# Fitting an antibody to a DUF5678 domain

A surface that mixes oily side chains with charged ones poses a chemical problem: a binder must cover the oily patches without stranding polar groups away from water. Here the target is a DUF5678 domain-containing protein from Nitrososphaeria, and the binder is an antibody Fv. Nothing here has been made or assayed, so all structures and binding effects are predictions.

Target sequence: MPLEIVEKRDIEKLEKLKDNLDWFYSNYKYFKNYHKNQYIAIKDKRFLDKDIELEKLITRLKIKDYNDSIVIEFVY

Starting antibody: VH: EVQLLESGGGLVQPGGSLRLTCATSGFTFYNYIISWVRQAPGKGLEWVSSYNGSDGSTYYADSVKGRFTISRDNSKSTLSLHMNSLRAEDSALYFCAKSFNLKRLAVILFSWGQGTLVTVSS VL: DIQMTQSPSTLSASVGDRVTITCRASQSISRRLAWYQQKPGKAPKLLIYTASHLWSGVPSRFSGSGSGTEFTLTISSLQPDDFATYYCQHLLQYPITFGQGTKVEIK

Modelled complex:
């Protein structure tokens, strides 16, 4: 696989993760009001799932490490 | 925004040991690499070590290999840097910082703590 | 190991000036470079990743360019908040290395 294609894929993954993180914090006031003390999973700049327990969320989503551009953040 | 918080710095004699801790409430490690970066007084930034939250891989600068060890406390969502055989040149402000875990794109440190000061002096 | 060399080490400028800082890598790193800003007594802040992309919340007066071994950080119109030390960092591989820093001072 050409180096230019591999580098582009890495940058695209980074951009997706950054977009999801930015989306989470732009909606943080809503999450703090409705989902305090929960883990929130974000994919494609959308809410994906939530759980009080991180391990349940990881298991339910069948998340493979670094295969999906899913961000999980905690609402405190 | 949630901030990383370092603790455990202090004054220690050469040859001594310290344990630094990087913490945040609700912090998940799975998507992130956590790195330690230090800055000696009046000097630039120096990478010390990194911990990959998904697979537990660790990386160390040559200057600290064999003396510093990273460990994770899963129950408290904290990461510790165990520093042994400390030398005067290890004196610095130690930051922990967070980056996304990307296999072929090394650490982009988008979130930093405020640092904890380590002074190694007789 | 990849060495990162910044120039100049210190730069004096006035508010409104266009400021350019350069960073050179000892080998090609493609576009795998980040820029950080650090004020005295504070932690560094990420400004730019992958040579030219602005991180969230970074003012548009900051821009980055370059590929291979030569990179620049530009501040189009220097503001009082921009007096700080700037560091480049390669993103290619372990070990991670930073440039030695460029201090931007008030003239």
């Amino acid at each position: 696989m050409p180096l230019e294609i591999v580098e582009k894929r890495d940058i695209e993954k980074l951009e997706k993760l950054k977009d999801n993180l930015d989306w989470f914090y732009s909606n943080y006031k809503y999450f703090k009001n409705y989902h305090k003390n929960q883990y929130i999973a974000i994919k494609d700049k959308r809410f994906l799932d939530k759980d009080i327990e991180l391990e349940k969320l990881i298991t339910r989503l069948k998340i493979k490490d670094y295969n999906d551009s899913i961000v999980i953040e905690f609402v405190y | 925004e949630v901030q990383l918080l370092e603790s455990g710095g202090g004054l220690v004699q050469p040859g001594g040991s310290l344990r630094l801790t990087c913490a945040t409430s609700g912090f998940t490690f799975y998507n992130y690499i956590i790195s330690w970066v230090r800055q000696a007084p009046g000097k630039g930034l120096e990478w010390v070590s990194s911990y990959n939250g998904s697979d537990g891989s660790t990386y160390y600068a040559d200057s600290v290999k064999g003396r510093f060890t990273i460990s994770r406390d899963n129950s408290k969502s904290t990461l510790s840097l165990h520093m042994n055989s400390l030398r005067a040149e290890d004196s610095a402000l130690y930051f922990c910082a967070k980056s996304f875990n990307l296999k072929r794109l090394a650490v982009i440190l988008f979130s930093w703590g405020q640092g904890t000061l380590v002074t190694v002096s007789s | 190991d990849i060495q990162m060399t910044q120039s100049p080490s210190t730069l004096s400028a006035s508010v409104g000036d266009r400021v350019t800082i350069t960073c050179r890598a000892s080998q090609s790193i493609s576009r795998r470079l980040a820029w950080y800003q650090q004020k005295p007594g504070k932690a560094p802040k990420l400004l730019i990743y992958t040579a030219s992309h602005l991180w969230s919340g970074v003012p548009s007066r900051f821009s980055g360019s370059g590929s291979g071994t030569e990179f620049t950080l530009t501040i189009s119109s220097l503001q009082p908040d921009d007096f700080a030390t700037y560091y480049c960092q390669h993103l290619l591989q372990y070990p991670i290395t930073f440039g030695q820093g460029t201090k931007v001072e008030i003239k």

Numbering runs sequentially along each chain, rather than by an antibody scheme. Each candidate is compared with the parent sequence, the best design so far.

## Heavy-chain phenylalanine 100 to asparagine and phenylalanine 110 to valine

What follows from replacing both rings in CDR-H3?

Prediction: The calculation strongly disfavors the pair. In the parent sequence, Phe100 rests on target Leu14, Leu17, Lys18 and Leu21, and Phe110 also meets Leu21. The candidate has no reliable pose, plausibly because smaller side chains leave this oily helical face poorly covered.

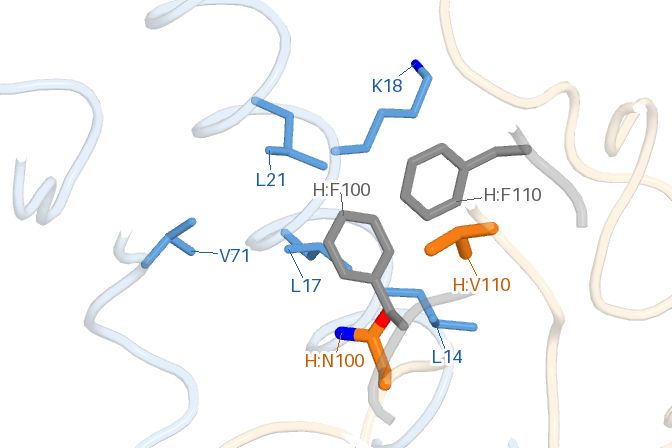
Heavy-chain swaps to Asn100 and Val110 near target Leu14, Leu17, Lys18 and Leu21, with old side chains gray, new ones orange and target residues blue. Each close-up shows one of several predicted models, with close polar atoms joined by dashes; the text counts only contacts that most of the models share.

## Heavy-chain asparagine 52 to glutamine and phenylalanine 100 to tryptophan

How do two larger side chains fare?

Prediction: The calculation is indifferent. Trp100 covers the same target residues as phenylalanine, suggesting room for either aromatic. Position 52, in CDR-H2, has no lasting contact before or after.

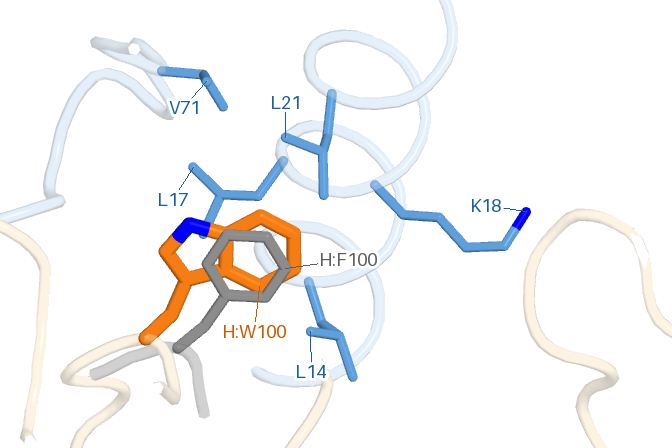
The heavy-chain Trp100 swap beside target Leu14, Leu17, Lys18 and Leu21.

## Heavy-chain tyrosine 30 to phenylalanine and serine 54 to lysine

What if CDR-H1 loses a hydroxyl and CDR-H2 gains a charge?

Prediction: Little changes. Phe30 keeps tyrosine's contact with target Ile63 and adds Ile58. Lys54 hydrogen-bonds to the backbone of target Asp65, where serine had no steady partner, but the pair brings no net gain.

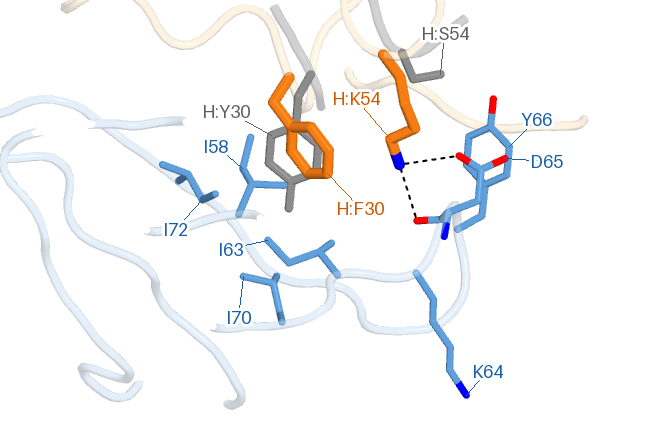
Heavy-chain swaps to Phe30 and Lys54 near target Ile58, Ile63 and Asp65.

## Heavy-chain tyrosine 30 to phenylalanine

What does this swap do alone?

Prediction: It is neutral. The ring extends from target Ile63 to Ile58, Lys64 and Ile72. The hydroxyl seems dispensable in this parent sequence.

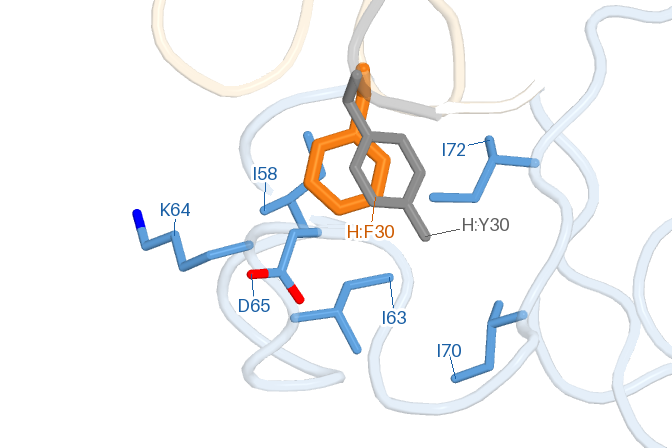
The heavy-chain Phe30 swap among target Ile58, Ile63, Lys64 and Ile72.

## Heavy-chain phenylalanine 100 to valine

How does a compact hydrophobic residue compare?

Prediction: Valine is disfavored by the calculation. It touches target Leu14 and Leu17 but loses Lys18 and Leu21, and the antibody shifts. Since tryptophan is tolerated, this position probably needs size as well as oiliness.

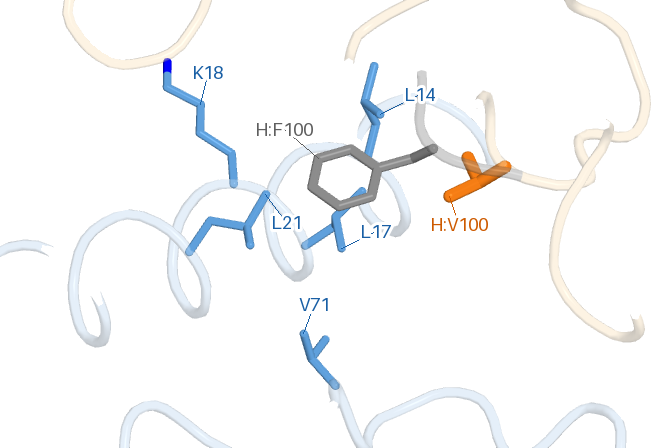
The heavy-chain Val100 swap beside target Leu14, Leu17, Lys18 and Leu21.

## Heavy-chain threonine 28 to serine

What does removing a methyl group from CDR-H1 do?

Prediction: The calculation favors it, and this candidate becomes the parent sequence. Thr28 lies against target Tyr39 and Leu54. Ser28 keeps Tyr39, trades Leu54 for Ile72 and hydrogen-bonds to the Ile72 backbone. The smaller residue may let the loop settle against that strand.

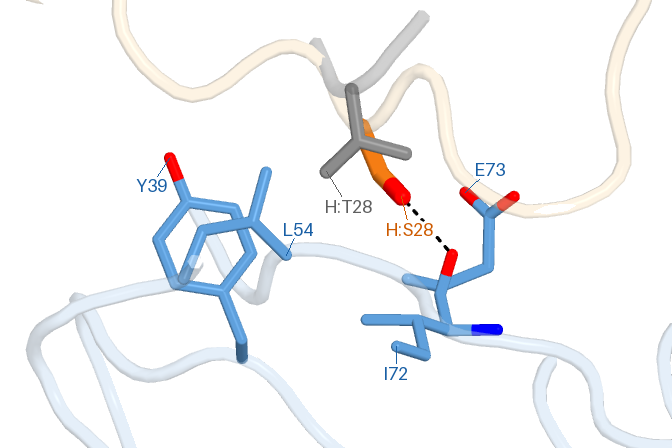
The heavy-chain Ser28 swap near target Tyr39, Leu54 and Ile72.

## Heavy-chain serine 28 to threonine and leucine 102 to proline

What if the methyl returns alongside a proline in CDR-H3?

Prediction: This pair is disfavored. Thr28 packs against target Leu54 instead of Ile72, yet retains the backbone hydrogen bond, so that bond is not unique to serine. Pro102 keeps leucine's contact with target Leu14 but loses Lys13. Either swap could contribute.

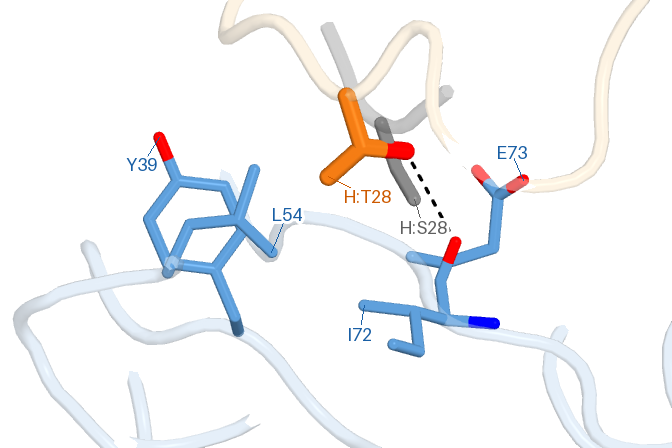
The heavy-chain Thr28 swap near target Tyr39, Leu54 and Ile72.

## Heavy-chain glycine 26 to methionine and tyrosine 30 to serine, light-chain arginine 32 to methionine

How does reworking both CDR1 loops turn out?

Prediction: The candidate roughly ties. Met26 loses glycine's backbone hydrogen bond to target Tyr39, and Ser30 gives up Ile58, Ile70 and Ile72. Light-chain Met32 keeps target Glu7 and exchanges Leu3 for Ile11. Gains on the light-chain side might compensate, but the contacts leave the tie largely unexplained.

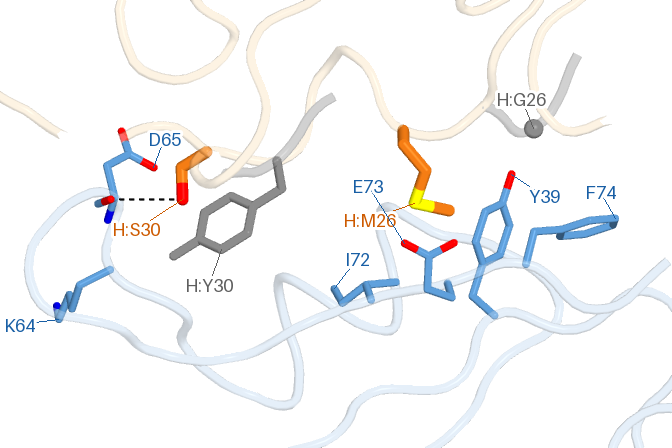
Heavy-chain swaps to Ser30 and Met26 near target Tyr39, Ile72 and Glu73, with the old binder laid onto the new pose.

## Heavy-chain phenylalanine 110 to leucine

How does an aliphatic side chain serve here?

Prediction: It is heavily disfavored by the calculation. Leu110 loses the ring's contact with target Leu21, while heavy-chain Gly26 and Ser28 lose their hydrogen bonds to the target. The ring may therefore help position the wider interface.

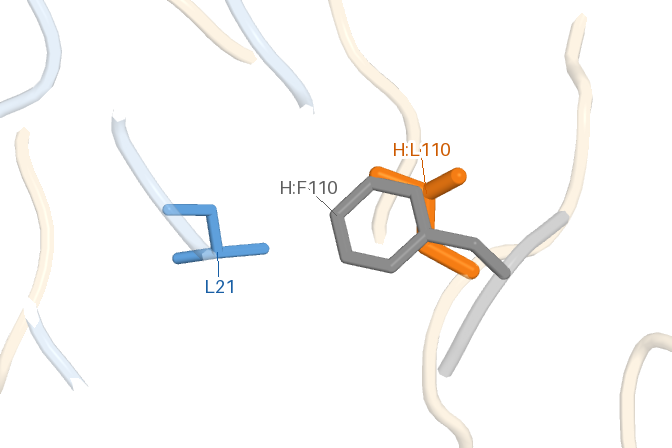
The heavy-chain Leu110 swap and target Leu21.

## Heavy-chain serine 54 to asparagine, asparagine 101 to alanine and leucine 105 to isoleucine

What do these swaps in CDR-H2 and CDR-H3 yield?

Prediction: The trio is favored and carried forward. Asn54 reaches target Tyr66, which serine does not. Ala101 loses a backbone hydrogen bond to target Lys13, and Ile105 loses one to Asp10 while still touching it. The Tyr66 contact may help, but no swap can be credited individually.

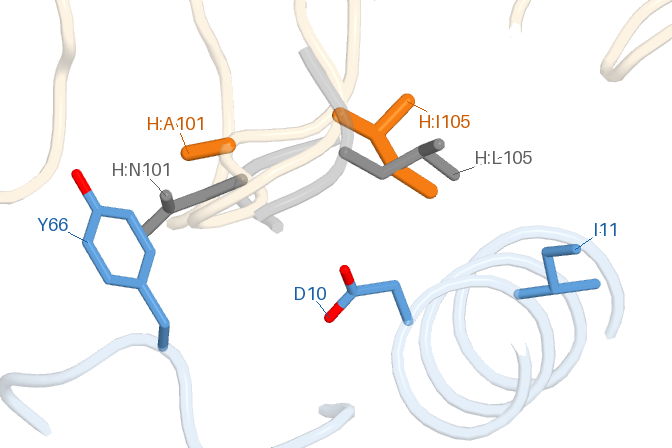
Heavy-chain swaps to Ile105 and Ala101 with target Asp10, Ile11 and Tyr66.

## Heavy-chain tyrosine 30 to glutamate

What happens with an acid at this position?

Prediction: The calculation disfavors it sharply. Tyr30 nestles among target Ile58, Ile63, Ile70 and Ile72, whereas Glu30 only grazes Ile58. Because the Ser30 candidate holds level, losing the ring may be only part of the cost. A negative charge probably suits this oily patch, near target Asp68, especially badly.

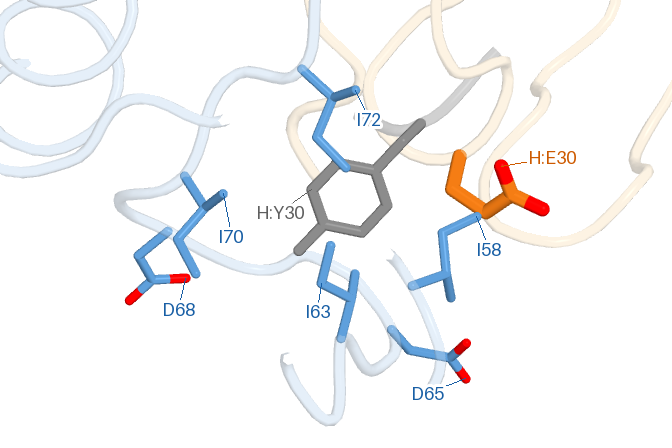
The heavy-chain Glu30 swap near target Ile58, Ile63, Asp68, Ile70 and Ile72.

## Light-chain arginine 32 to tyrosine

How does a ring compare with a charge in CDR-L1?

Prediction: They come out about even. Tyr32 gives up arginine's salt bridge to target Glu7 but packs against Glu7 and Ile11, which may balance the loss.

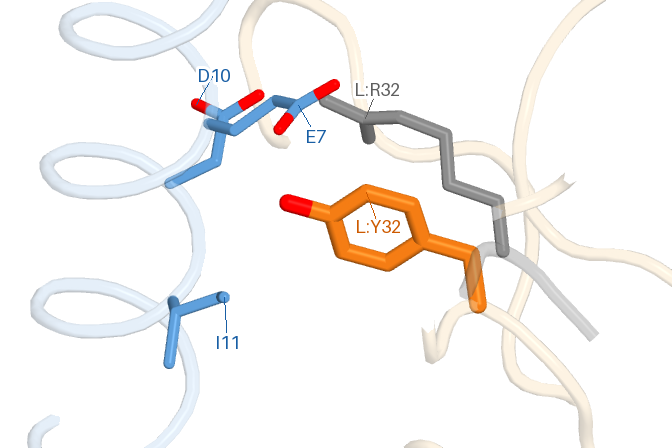
The light-chain Tyr32 swap beside target Glu7, Asp10 and Ile11.

## Heavy-chain tyrosine 32 to lysine

What about the opposite kind of exchange in CDR-H1?

Prediction: The calculation has no clear preference. Tyr32 hydrogen-bonds to target Glu73; Lys32 forms a salt bridge with it and bonds to the Ile72 backbone. Heavy-chain Asn31 meanwhile loses its bond to target Ile70, perhaps cancelling any benefit.

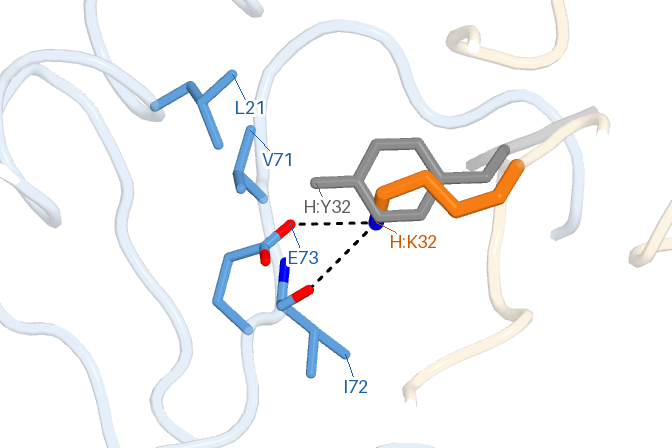
The heavy-chain Lys32 swap near target Ile72 and Glu73.

## Heavy-chain lysine 103 to arginine and light-chain histidine 53 to arginine

What do two arginines bring?

Prediction: They are favored by the calculation and join the parent sequence. In CDR-L2, histidine only brushes target Glu15, while Arg53 forms a salt bridge with it. In CDR-H3, position 103 trades packing on target Tyr66 for a backbone hydrogen bond to Asp10. Charge pairing plausibly helps, though neither swap is isolated.

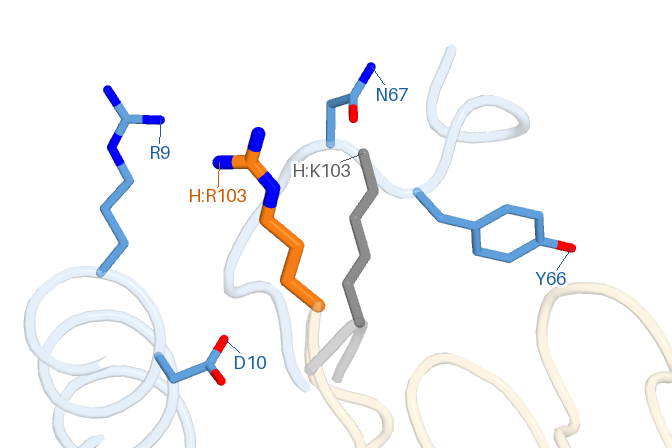
The heavy-chain Arg103 swap near target Asp10 and Tyr66.

## Heavy-chain glycine 53 to tryptophan

What does added bulk do in CDR-H2?

Prediction: The swap is disfavored. Neither residue steadily touches the target, so direct contacts do not explain this. Heavy-chain Tyr30 loses a hydrogen bond it now has with target Asp68, suggesting that tryptophan disturbs the neighboring loop.

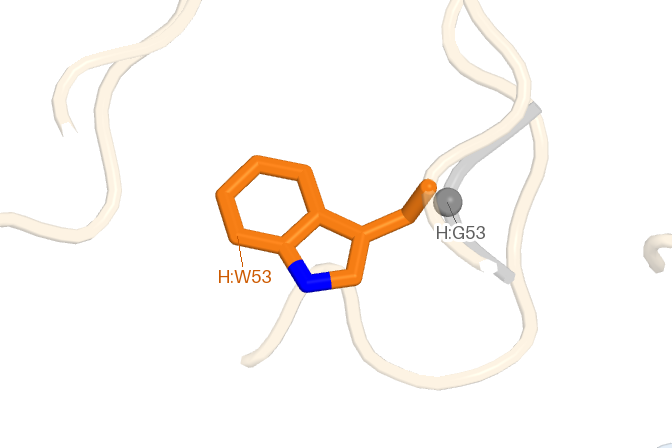
The heavy-chain Trp53 swap, with no target residue close enough to draw.

## Heavy-chain asparagine 31 to leucine and alanine 101 to glutamate

How does an oilier CDR-H1 combine with an acid in CDR-H3?

Prediction: The calculation disfavors the combination. Leu31 touches target Ile70 and Ile72 but cannot make asparagine's hydrogen bonds to Asp68 and the Ile70 backbone. Glu101 forms no salt bridge with target Lys13 and loses the backbone bond that Ala101 makes there in this parent sequence. Either loss could matter.

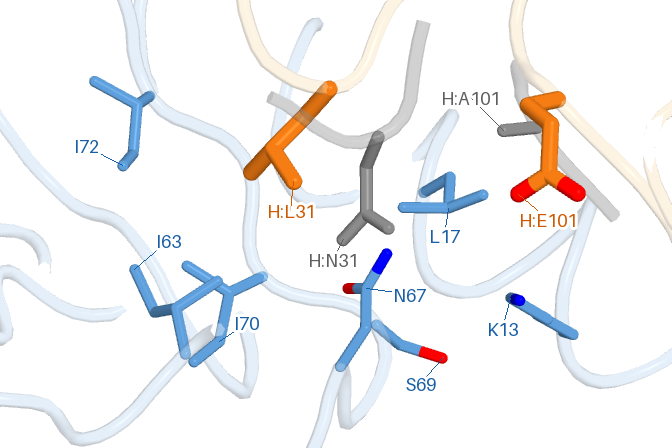
Heavy-chain swaps to Leu31 and Glu101 near target Lys13, Ile70 and Ile72.

## Heavy-chain tyrosine 30 to phenylalanine and asparagine 54 to threonine, light-chain arginine 32 to tyrosine

What results when two familiar swaps accompany a new one?

Prediction: Together they are disfavored. Phe30 lacks tyrosine's hydrogen bonds to target Asp68 and the Ile63 backbone, and Thr54 loses Tyr66. Light-chain Tyr32 gains a bond to target Asp10. Although Phe30 and Tyr32 are each neutral in earlier settings, Thr54 need not be solely responsible, since the Tyr30 hydroxyl now appears engaged.

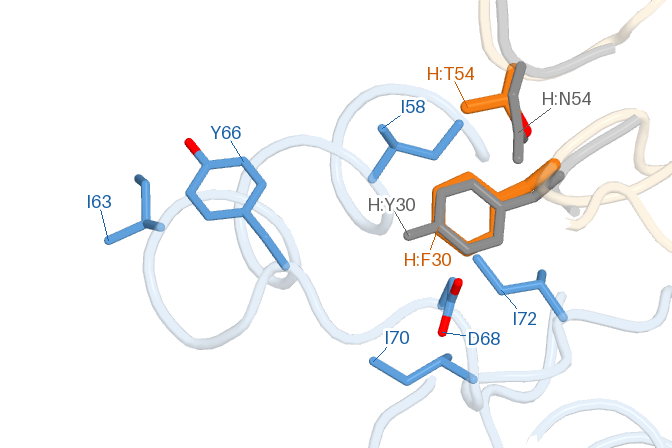
Heavy-chain swaps to Phe30 and Thr54 near target Ile63, Tyr66 and Asp68.

## Heavy-chain serine 28 to threonine, asparagine 54 to lysine and arginine 103 to lysine

What comes of changing all three heavy-chain loops?

Prediction: This candidate is strongly disfavored by the calculation. Thr28 leaves target Tyr39 and Ile72 for Leu54. Lys54 trades a hydrogen bond to target Tyr66 for one to the Asp65 backbone, and Lys103 leaves target Asp10 for Tyr66. The Thr28 change fits the earlier preference for serine, but the swaps cannot be separated.

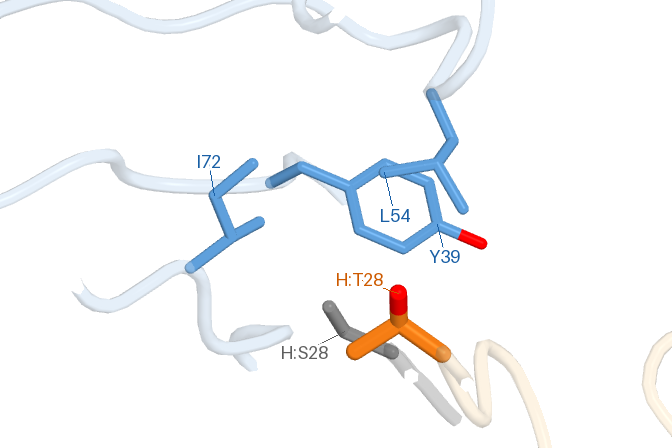
The heavy-chain Thr28 swap with target Tyr39, Leu54 and Ile72.

## The resulting antibody

The best design carries heavy-chain Ser28, Asn54, Ala101, Arg103 and Ile105, plus light-chain Arg53. The calculation greatly favors it over the start and models its interface confidently.

Final sequence: VH: EVQLLESGGGLVQPGGSLRLTCATSGFSFYNYIISWVRQAPGKGLEWVSSYNGNDGSTYYADSVKGRFTISRDNSKSTLSLHMNSLRAEDSALYFCAKSFALRRIAVILFSWGQGTLVTVSS VL: DIQMTQSPSTLSASVGDRVTITCRASQSISRRLAWYQQKPGKAPKLLIYTASRLWSGVPSRFSGSGSGTEFTLTISSLQPDDFATYYCQHLLQYPITFGQGTKVEIK

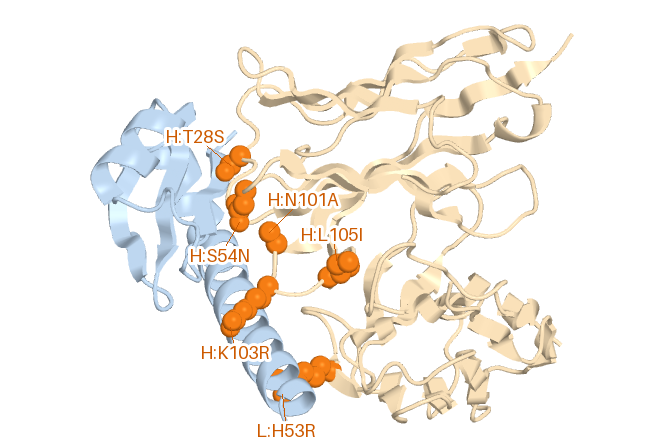
The final complex, with target pale blue, binder pale orange and side chains that differ from the start as orange spheres.

## What this target wants

The predictions favor aromatic cover for the helical face around target Leu14, Leu17 and Leu21: phenylalanine or tryptophan at heavy-chain 100, and phenylalanine at 110.

Beside the target's strands and loop, they favor a small heavy-chain Ser28 at Tyr39 and Ile72, Tyr30 among the isoleucines, and hydrogen bonds from Asn31 to Asp68 and Ile70 and from Asn54 to Tyr66. Heavy-chain Arg103 near target Asp10 and light-chain Arg53 at Glu15 are favored as a pair. Position 32 on either chain tolerates a ring or a positive charge.

The predictions argue against shrinking heavy-chain 100 or 110, placing an acid at 30, or crowding glycine's place at 53 with tryptophan.